Scientist: The target is the head-tail adaptor protein from Erythrobacteraceae.

Target sequence: MDGAAARDRKIVFRSNEPTESPTGEMVPDPGEPFATAMASVNYGKASERRQAGADSAEATATARVLSTEKTRAINADHIAELDEATWNVAGNVPWGRRHRDITLVRRA

Starting nanobody: EVQLVESGGGVVQPGGSLRLSCVASRITSRLFMMAWYRQTPGNQRDWLATITLSGTANYADSVKGRFTVSRDNAKNTVYLQMNSLRPEDTALYYCRDLGRGYWGQGTLVTVSS

Predicted structure:
Amino acid sequence: MDGAAARDRKIVFRSNEPTESPTGEMVPDPGEPFATAMASVNYGKASERRQAGADSAEATATARVLSTEKTRAINADHIAELDEATWNVAGNVPWGRRHRDITLVRRA
Amino acid sequence: EVQLVESGGGVVQPGGSLRLSCVASRITSRLFMMAWYRQTPGNQRDWLATITLSGTANYADSVKGRFTVSRDNAKNTVYLQMNSLRPEDTALYYCRDLGRGYWGQGTLVTVSS
């Protein structure tokens, strides 16, 4: 889990500033990402979130990334791009001495 | 079914003010990063403002200084205060949950004398 071979997904974290997409739509993050990292991703079960009757089909994921100055600064004011989808950042906690677990939420 | 509902649109004279609201229904988790957009007929939606969970806001140059986005996280509501309105602000206004991808249905603002 802690080795480079265990982190096989690229994740991009962006700030709240807009940018123009290739299709002309204004989207968040007008330039370089706030952080880009390779992650080990564990997806939560969307069906279990929906049983409360709100946010049915909300998906969660945990992205484990190397701990760096930038990844330690990731917070709920950022948005993440992972697996061609956009996710809210819901948490950022240490995993061991060298990694961060970033909690992600979106509609499944 | 989870949805965003905008309200507060209407007809106002130039120089006037309106306050738009965006309420999330049937959501038990908090709203995170939210945005306001507007759309005139025949054009794409234009971004206006974004607000983070903590309340940090950013604005398009066209509305900076006249529009203010704010939020009430206890009510899952985001607001857009629009001051010094101009005829070119006439549009259908949308809120968006940026991370979840939800859009509201829109609320119409008409600025005319």
């Amino acid at each position: 889990m802690d080795g480079a071979a265990a982190r096989d997904r690229k994740i991009v974290f962006r700030s709240n500033e807009p940018t123009e997409s290739p299709t002309g739509e204004m989207v968040p993050d007008p330039g370089e990402p706030f952080a880009t990292a390779m992650a080990s991703v564990n997806y939560g079960k969307a069906s279990e979130r929906r049983q409360a009757g709100a946010d049915s089909a909300e998906a969660t994921a945990t992205a484990r990334v190397l701990s760096t100055e930038k990844t330690r600064a990731i917070n709920a004011d950022h948005i993440a791009e992972l697996d061609e989808a956009t996710w809210n950042v819901a948490g950022n906690v240490p995993w061991g001495r060298r990694h961060r677990d970033i909690t992600l939420v979106r509609r499944a | 079914e989870v949805q965003l509902v905008e309200s507060g649109g209407g007809v106002v004279q130039p120089g006037g003010s309106l306050r738009l609201s965006c309420v999330a229904s049937r959501i038990t988790s908090r709203l995170f990063m939210m945005a306001w957009y507007r759309q005139t007929p025949g054009n794409q939606r234009d971004w206006l403002a974004t607000i983070t969970l903590s309340g940090t806001a950013n604005y398009a140059d066209s509305v900076k200084g006249r529009f203010t986005v704010s939020r009430d996280n206890a009510k899952n509501t985001v607001y857009l205060q629009m001051n010094s309105l101009r005829p070119e602000d006439t549009a259908l206004y949308y809120c968006r949950d940026l991370g979840r991808g939800y859009w509201g249905q829109g609320t119409l603002v008409t600025v005319s004398s």

Colleague: All the structures and outcomes we discuss are computed predictions, plausible but untested by experiment.

Scientist: What does F32Y+D97E+L98F do to the binder?

Colleague: Computed binding goes down sharply, so the starting design remains the reference. Binder Phe32 originally rests against target Asn88, Val89 and Ala90, while Asp97 and Leu98 make only glancing contact. The candidate has no reliable placement, so the contacts cannot single out a cause.

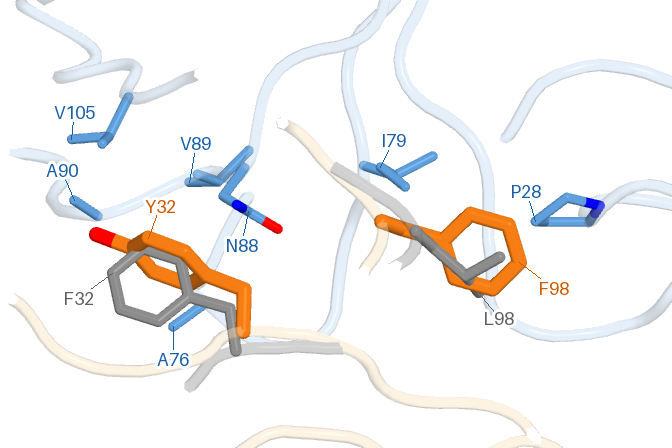
F32Y and L98F overlaid on the earlier pose near target Pro28, Asn88 and Val89, with old side chains gray, new ones orange and target residues blue. Throughout, dashed lines are the polar contacts of just the one model drawn; the discussion ignores those that don't recur across predictions.

Scientist: And I27V+T50Y+G99R?

Colleague: It underperforms in silico, with no convincing pose. In the reference, binder Ile27 and Thr50 make no lasting contact, and Gly99 skims the target around Asn88. Arginine may be too large there.

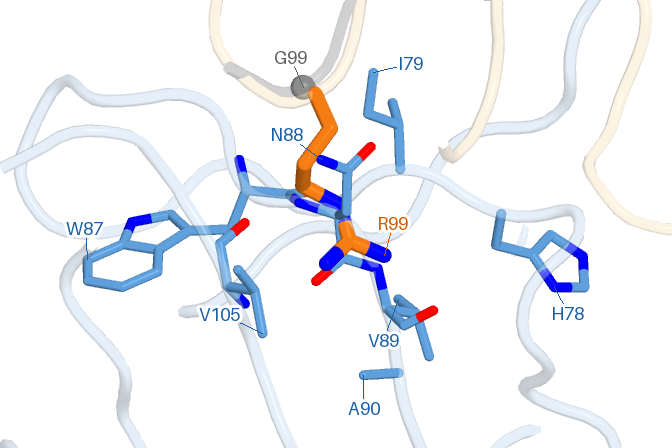
G99R overlaid on the earlier pose beside target Ile79, Trp87 and Asn88.

Scientist: How about S29V+R100M+Y102L?

Colleague: Computed binding goes up greatly, making this the reference. The binder adopts a different pose, giving up Arg100's salt bridge to target Glu58, while Met100 lies along target Val105, Arg106 and Arg107. Binder position 29 loses its hydrogen bond to Glu58, and Leu102 keeps the contact with Arg107. An uncharged side chain plausibly suits that arginine-bearing strand better, though the mutations share the credit.

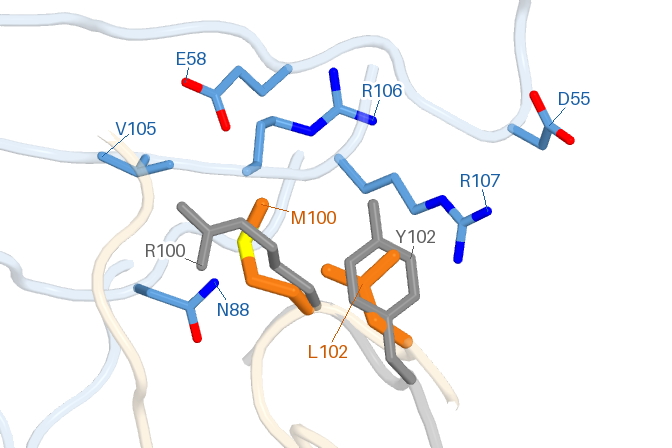
R100M and Y102L beside target Glu58, Val105, Arg106 and Arg107.

Scientist: From there, what does N58S+G99Y+L102W give?

Colleague: It is expected to be a much weaker binder. Ser58 still meets target Met26, but Tyr99 loses glycine's backbone hydrogen bond to target Asn88, and Trp102 only grazes target Arg107. The binder shifts and loses other contacts, perhaps to accommodate the bulky rings.

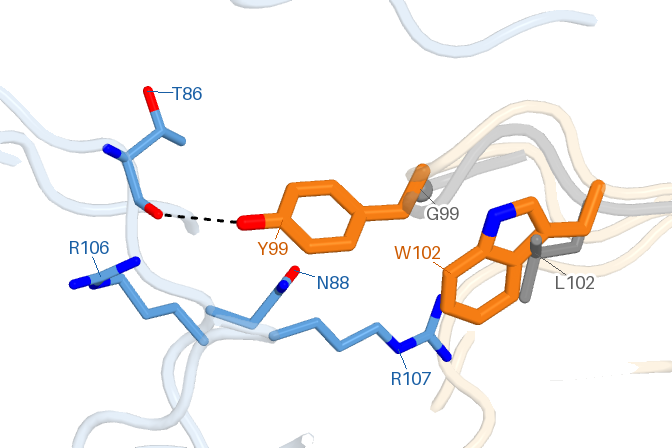
G99Y and L102W near target Thr86, Asn88 and Arg107, with the old binder overlaid on the new pose.

Scientist: What about M33F+S54M+G99F+L102F?

Colleague: Predicted binding falls steeply, and no dependable pose emerges. In the reference, binder Met33 nestles against target Pro18 and Pro28, and Ser54 hydrogen-bonds to target Asp77. Methionine cannot replace that serine's hydroxyl, which is one possible cost alongside the added aromatic bulk.

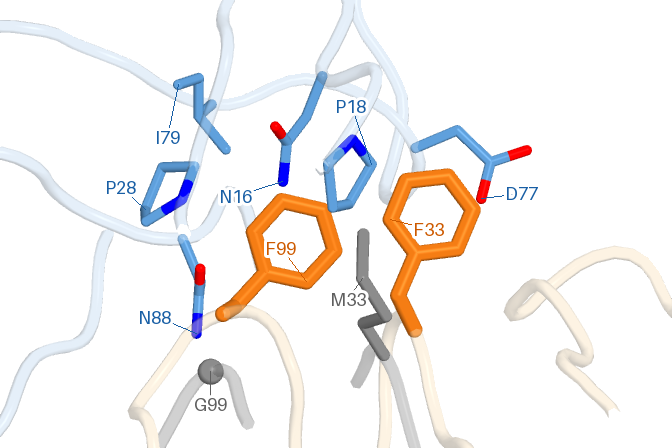
M33F and G99F near target Pro18, Pro28 and Asn88.

Scientist: And F32L+M33Y+S54Y+N58M?

Colleague: This is expected to reduce affinity greatly. It alters the binder's contacts with target Asn88, Ala90, Pro18, Pro28, Asp77 and Met26 all at once. Its placement is too uncertain to say which matters most.

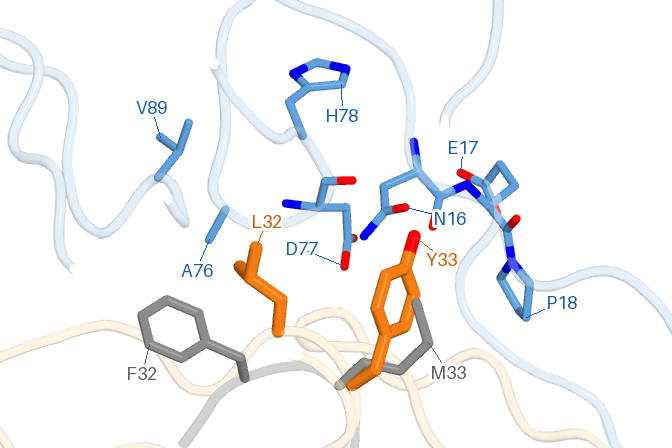
F32L and M33Y overlaid on the earlier pose near target Pro18, Asp77 and Val89.

Scientist: How does G99N+L102Y fare?

Colleague: It outperforms the reference in silico and replaces it. Where binder Gly99 offered a backbone hydrogen bond, Asn99 both hydrogen-bonds to target Asn88 and rests against it. Tyr102 keeps leucine's contact with target Arg107 and adds a hydrogen bond to target Glu58. Both new polar groups find partners, so either could contribute.

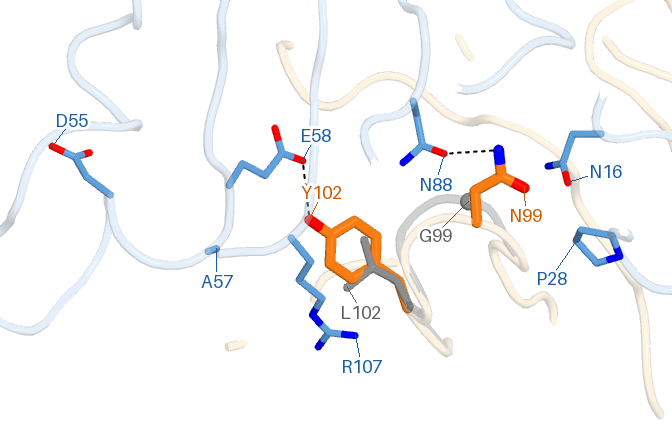
G99N and L102Y beside target Asn88, Glu58 and Arg107.

Scientist: What happens with T50V+L98V+N99K?

Colleague: Computed binding drops a long way, leaving no trustworthy pose. In the reference, binder Thr50 hydrogen-bonds to the backbone of target Met26, and Leu98 leans on target Pro28. The valines remove a hydroxyl and shorten the reach, while lysine replaces the amide facing target Asn88. Any of these might hurt.

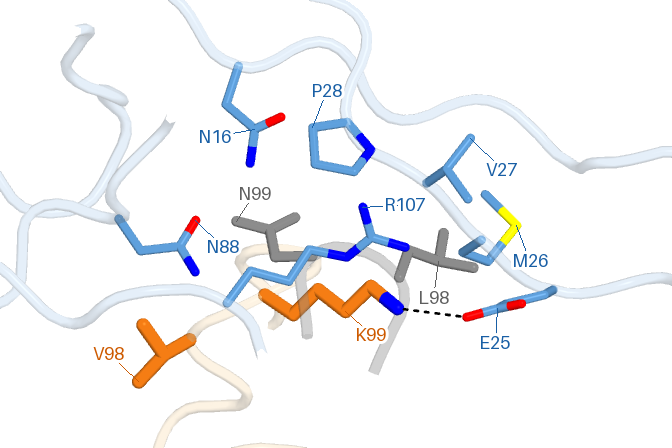
L98V and N99K near target Met26, Pro28 and Asn88.

Scientist: And with F32Y+T50A+N58D?

Colleague: A far weaker binder is expected, with no settled pose. Tyrosine brings a hydroxyl to the largely nonpolar target patch of Val89, Ala90 and Val105. Alanine cannot make Thr50's side-chain hydrogen bond, and binder Asp58 would put a charge beside target Met26. Each is a plausible mismatch.

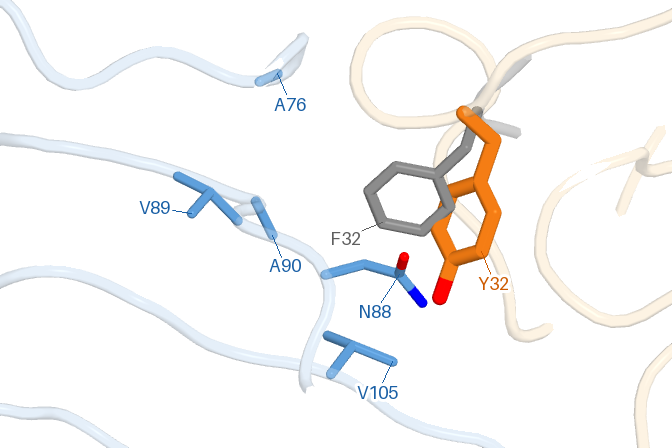
F32Y overlaid on the earlier pose near target Asn88, Val89, Ala90 and Val105.

Scientist: What of L53I+G101E+Y102D?

Colleague: It underperforms badly in silico. Ile53 loses the backbone hydrogen bond to target Asp77, and binder positions 101 and 102 let go of target Arg107. The shifted binder gains contacts near its N-terminus and first loop, but loosens Phe32's hold. Repulsion from target Glu58 might outweigh any attraction between the new acids and Arg107.

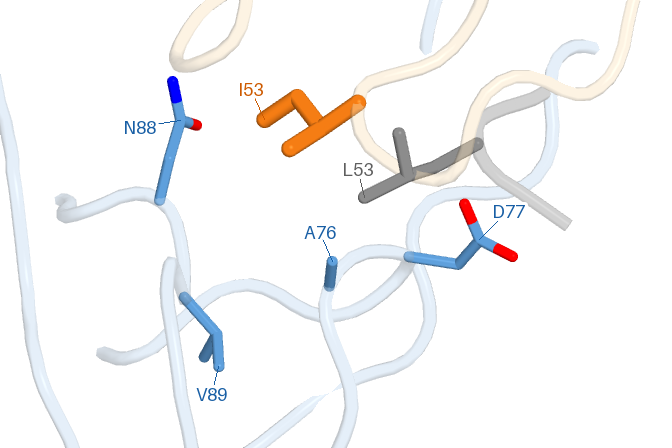
L53I beside target Ala76, Asp77 and Asn88.

Scientist: How about V29L+L53E+L98K?

Colleague: Modelled binding goes down heavily, and the pose is unresolved. Binder Leu53 sits by target Ala76 and Asp77, where glutamate could be repelled. Lysine at 98 may also be a poor substitute for leucine against the nonpolar ring of target Pro28.

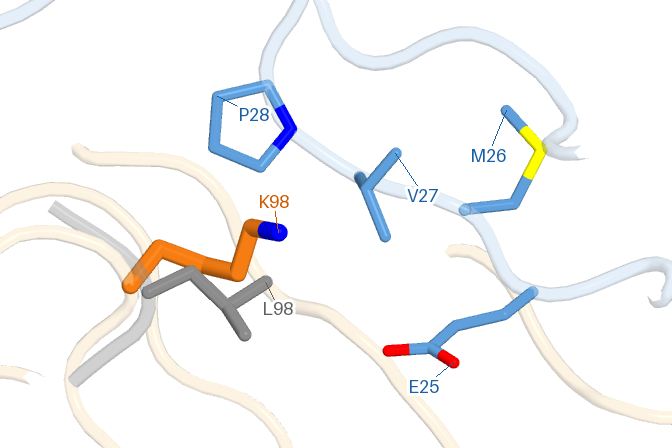
L98K overlaid on the earlier pose near target Glu25, Val27 and Pro28.

Scientist: What does F32L+M100R do?

Colleague: It is expected to cut affinity sharply. The binder shifts, with Leu32 meeting target Ile79 instead of the patch around Val89. Arg100 loses methionine's contacts with target Glu58, Arg106 and Arg107, including a backbone hydrogen bond. Both the missing ring and charge repulsion could be responsible.

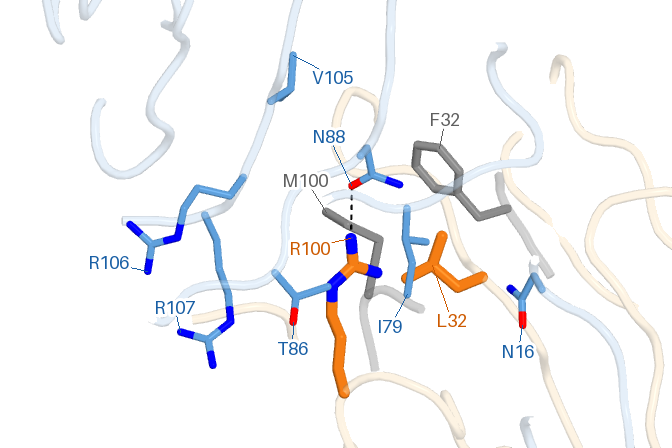
F32L and M100R near target Ile79, Asn88, Arg106 and Arg107.

Scientist: And V29S+L53A+M100F+G101Q?

Colleague: This is expected to be a stronger binder and becomes the reference. Ser29 hydrogen-bonds to target Glu58, which valine merely leaned on. Ala53 preserves leucine's contacts with target Ala76 and Asp77, while Phe100 keeps methionine's and adds target Val105. These gains apparently outweigh the lost hydrogen bonds from binder Gly101 to target Arg107 and binder Arg30 to target Ala90.

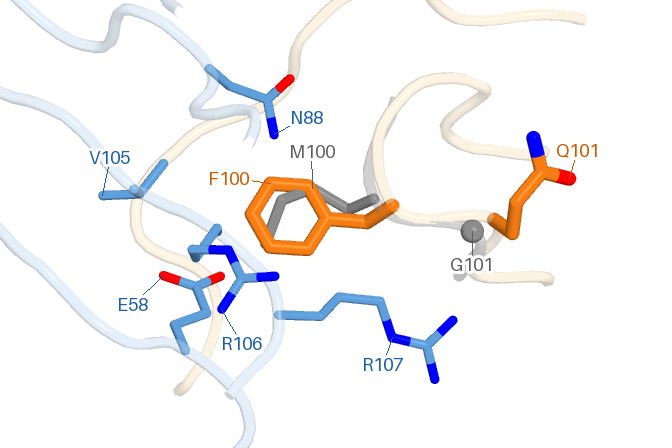
M100F and G101Q beside target Glu58, Val105, Arg106 and Arg107.

Scientist: What follows from A53L+F100R?

Colleague: Computed binding plunges. The binder sits differently, with Leu53 moving from target Asp77 to Glu58, and Arg100 leaving the strand that phenylalanine covered. Since earlier references accommodate Leu53, arginine is the likelier cause.

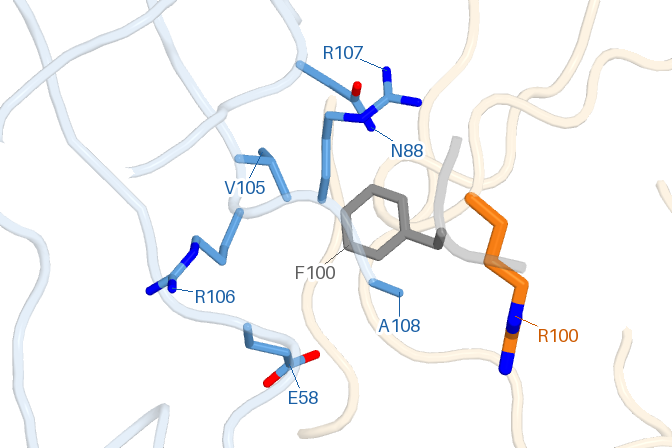
F100R near target Asn88, Val105, Arg106 and Arg107.

Scientist: How does L98I+Y102L compare?

Colleague: It underperforms in silico. Ile98 still meets target Pro28, and binder position 102 is marginal before and after. Binder Gln101 gains a backbone hydrogen bond to target Arg107, while Thr50 loses its packing against target Met26. These modest changes don't clearly explain the decline.

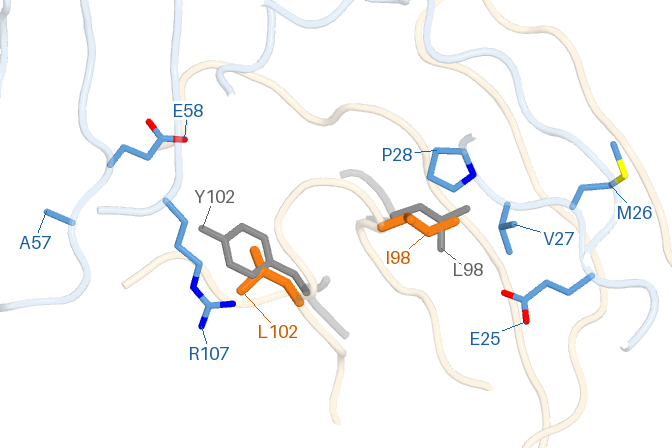
L98I and Y102L near target Pro28, Glu58 and Arg107.

Scientist: And S54K+R96K+L98F+Y102F?

Colleague: Expected affinity is much lower. Lys54 gains a salt bridge to target Glu17 but gives up serine's side-chain bond to target Asp77. Phe98 adds contact with target Val27, whereas Lys96 loses arginine's salt bridge to target Glu25, and Phe100 slips off target Arg106. Phe102 remains peripheral. The new contacts seem not to repay the losses.

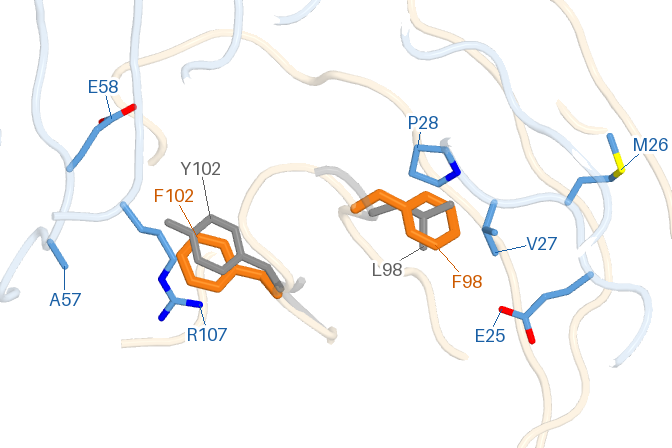
L98F and Y102F near target Val27, Pro28 and Arg107.

Scientist: What about T28K+F32M+L98M+F100Q?

Colleague: Computed binding goes down markedly, without a credible pose. The candidate removes the rings of binder Phe32 and Phe100, which both touch target Val105. That probably matters more than changing binder Thr28, which only brushes the target.

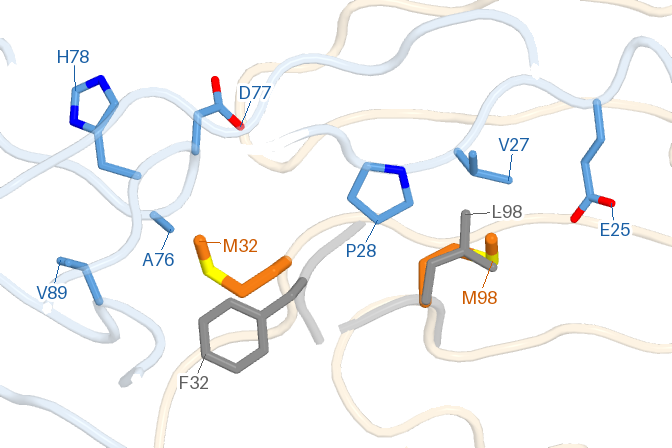
F32M and L98M overlaid on the earlier pose near target Pro28, Ala76 and Val89.

Scientist: And N99V+F100R?

Colleague: It is expected to bind far more weakly and cannot be placed reliably. Valine lacks the amide that binder Asn99 offers target Asn88, and Arg100 would bring positive charge toward target Arg106 and Arg107. Both may contribute.

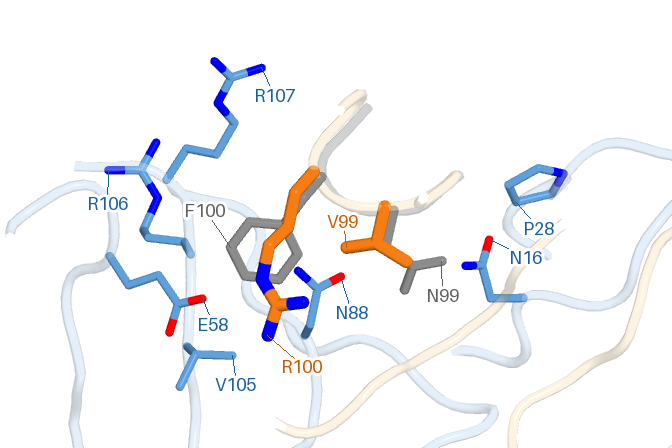
N99V and F100R overlaid on the earlier pose near target Asn88, Arg106 and Arg107.

Scientist: Which design comes out best overall?

Colleague: The reference established by V29S+L53A+M100F+G101Q, which far outperforms the start in silico. Positions 29 and 102 are back to their original residues, so the net mutations are L53A+G99N+R100F+G101Q.

Final sequence: EVQLVESGGGVVQPGGSLRLSCVASRITSRLFMMAWYRQTPGNQRDWLATITASGTANYADSVKGRFTVSRDNAKNTVYLQMNSLRPEDTALYYCRDLNFQYWGQGTLVTVSS

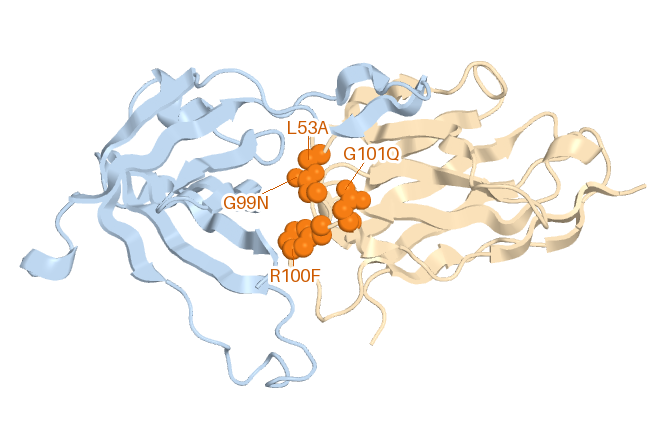
The final complex, with the target pale blue, the binder pale orange and side chains differing from the start as orange spheres.

Scientist: So what does this target want from a binder?

Colleague: The predictions favor hydrophobic side chains against its strands: binder Phe32 on target Asn88 to Ala90, Phe100 or methionine along target Arg106 and Arg107, and Met33 and Leu98 against target Pro28. Alanine appears sufficient at binder position 53.

Around these, they favor compact hydrogen-bonding residues: Ser29 for target Glu58, Thr50 for the backbone of target Met26, Ser54 for target Asp77, and Asn99 for target Asn88. Binder Arg96 and framework Tyr37 and Trp47 engage target Glu25.

They disfavor arginine at binder position 100, replacing Phe32, large residues at 54 or 99, and acids at 53, 101 or 102. Since every candidate combines mutations, each of these preferences remains an inference.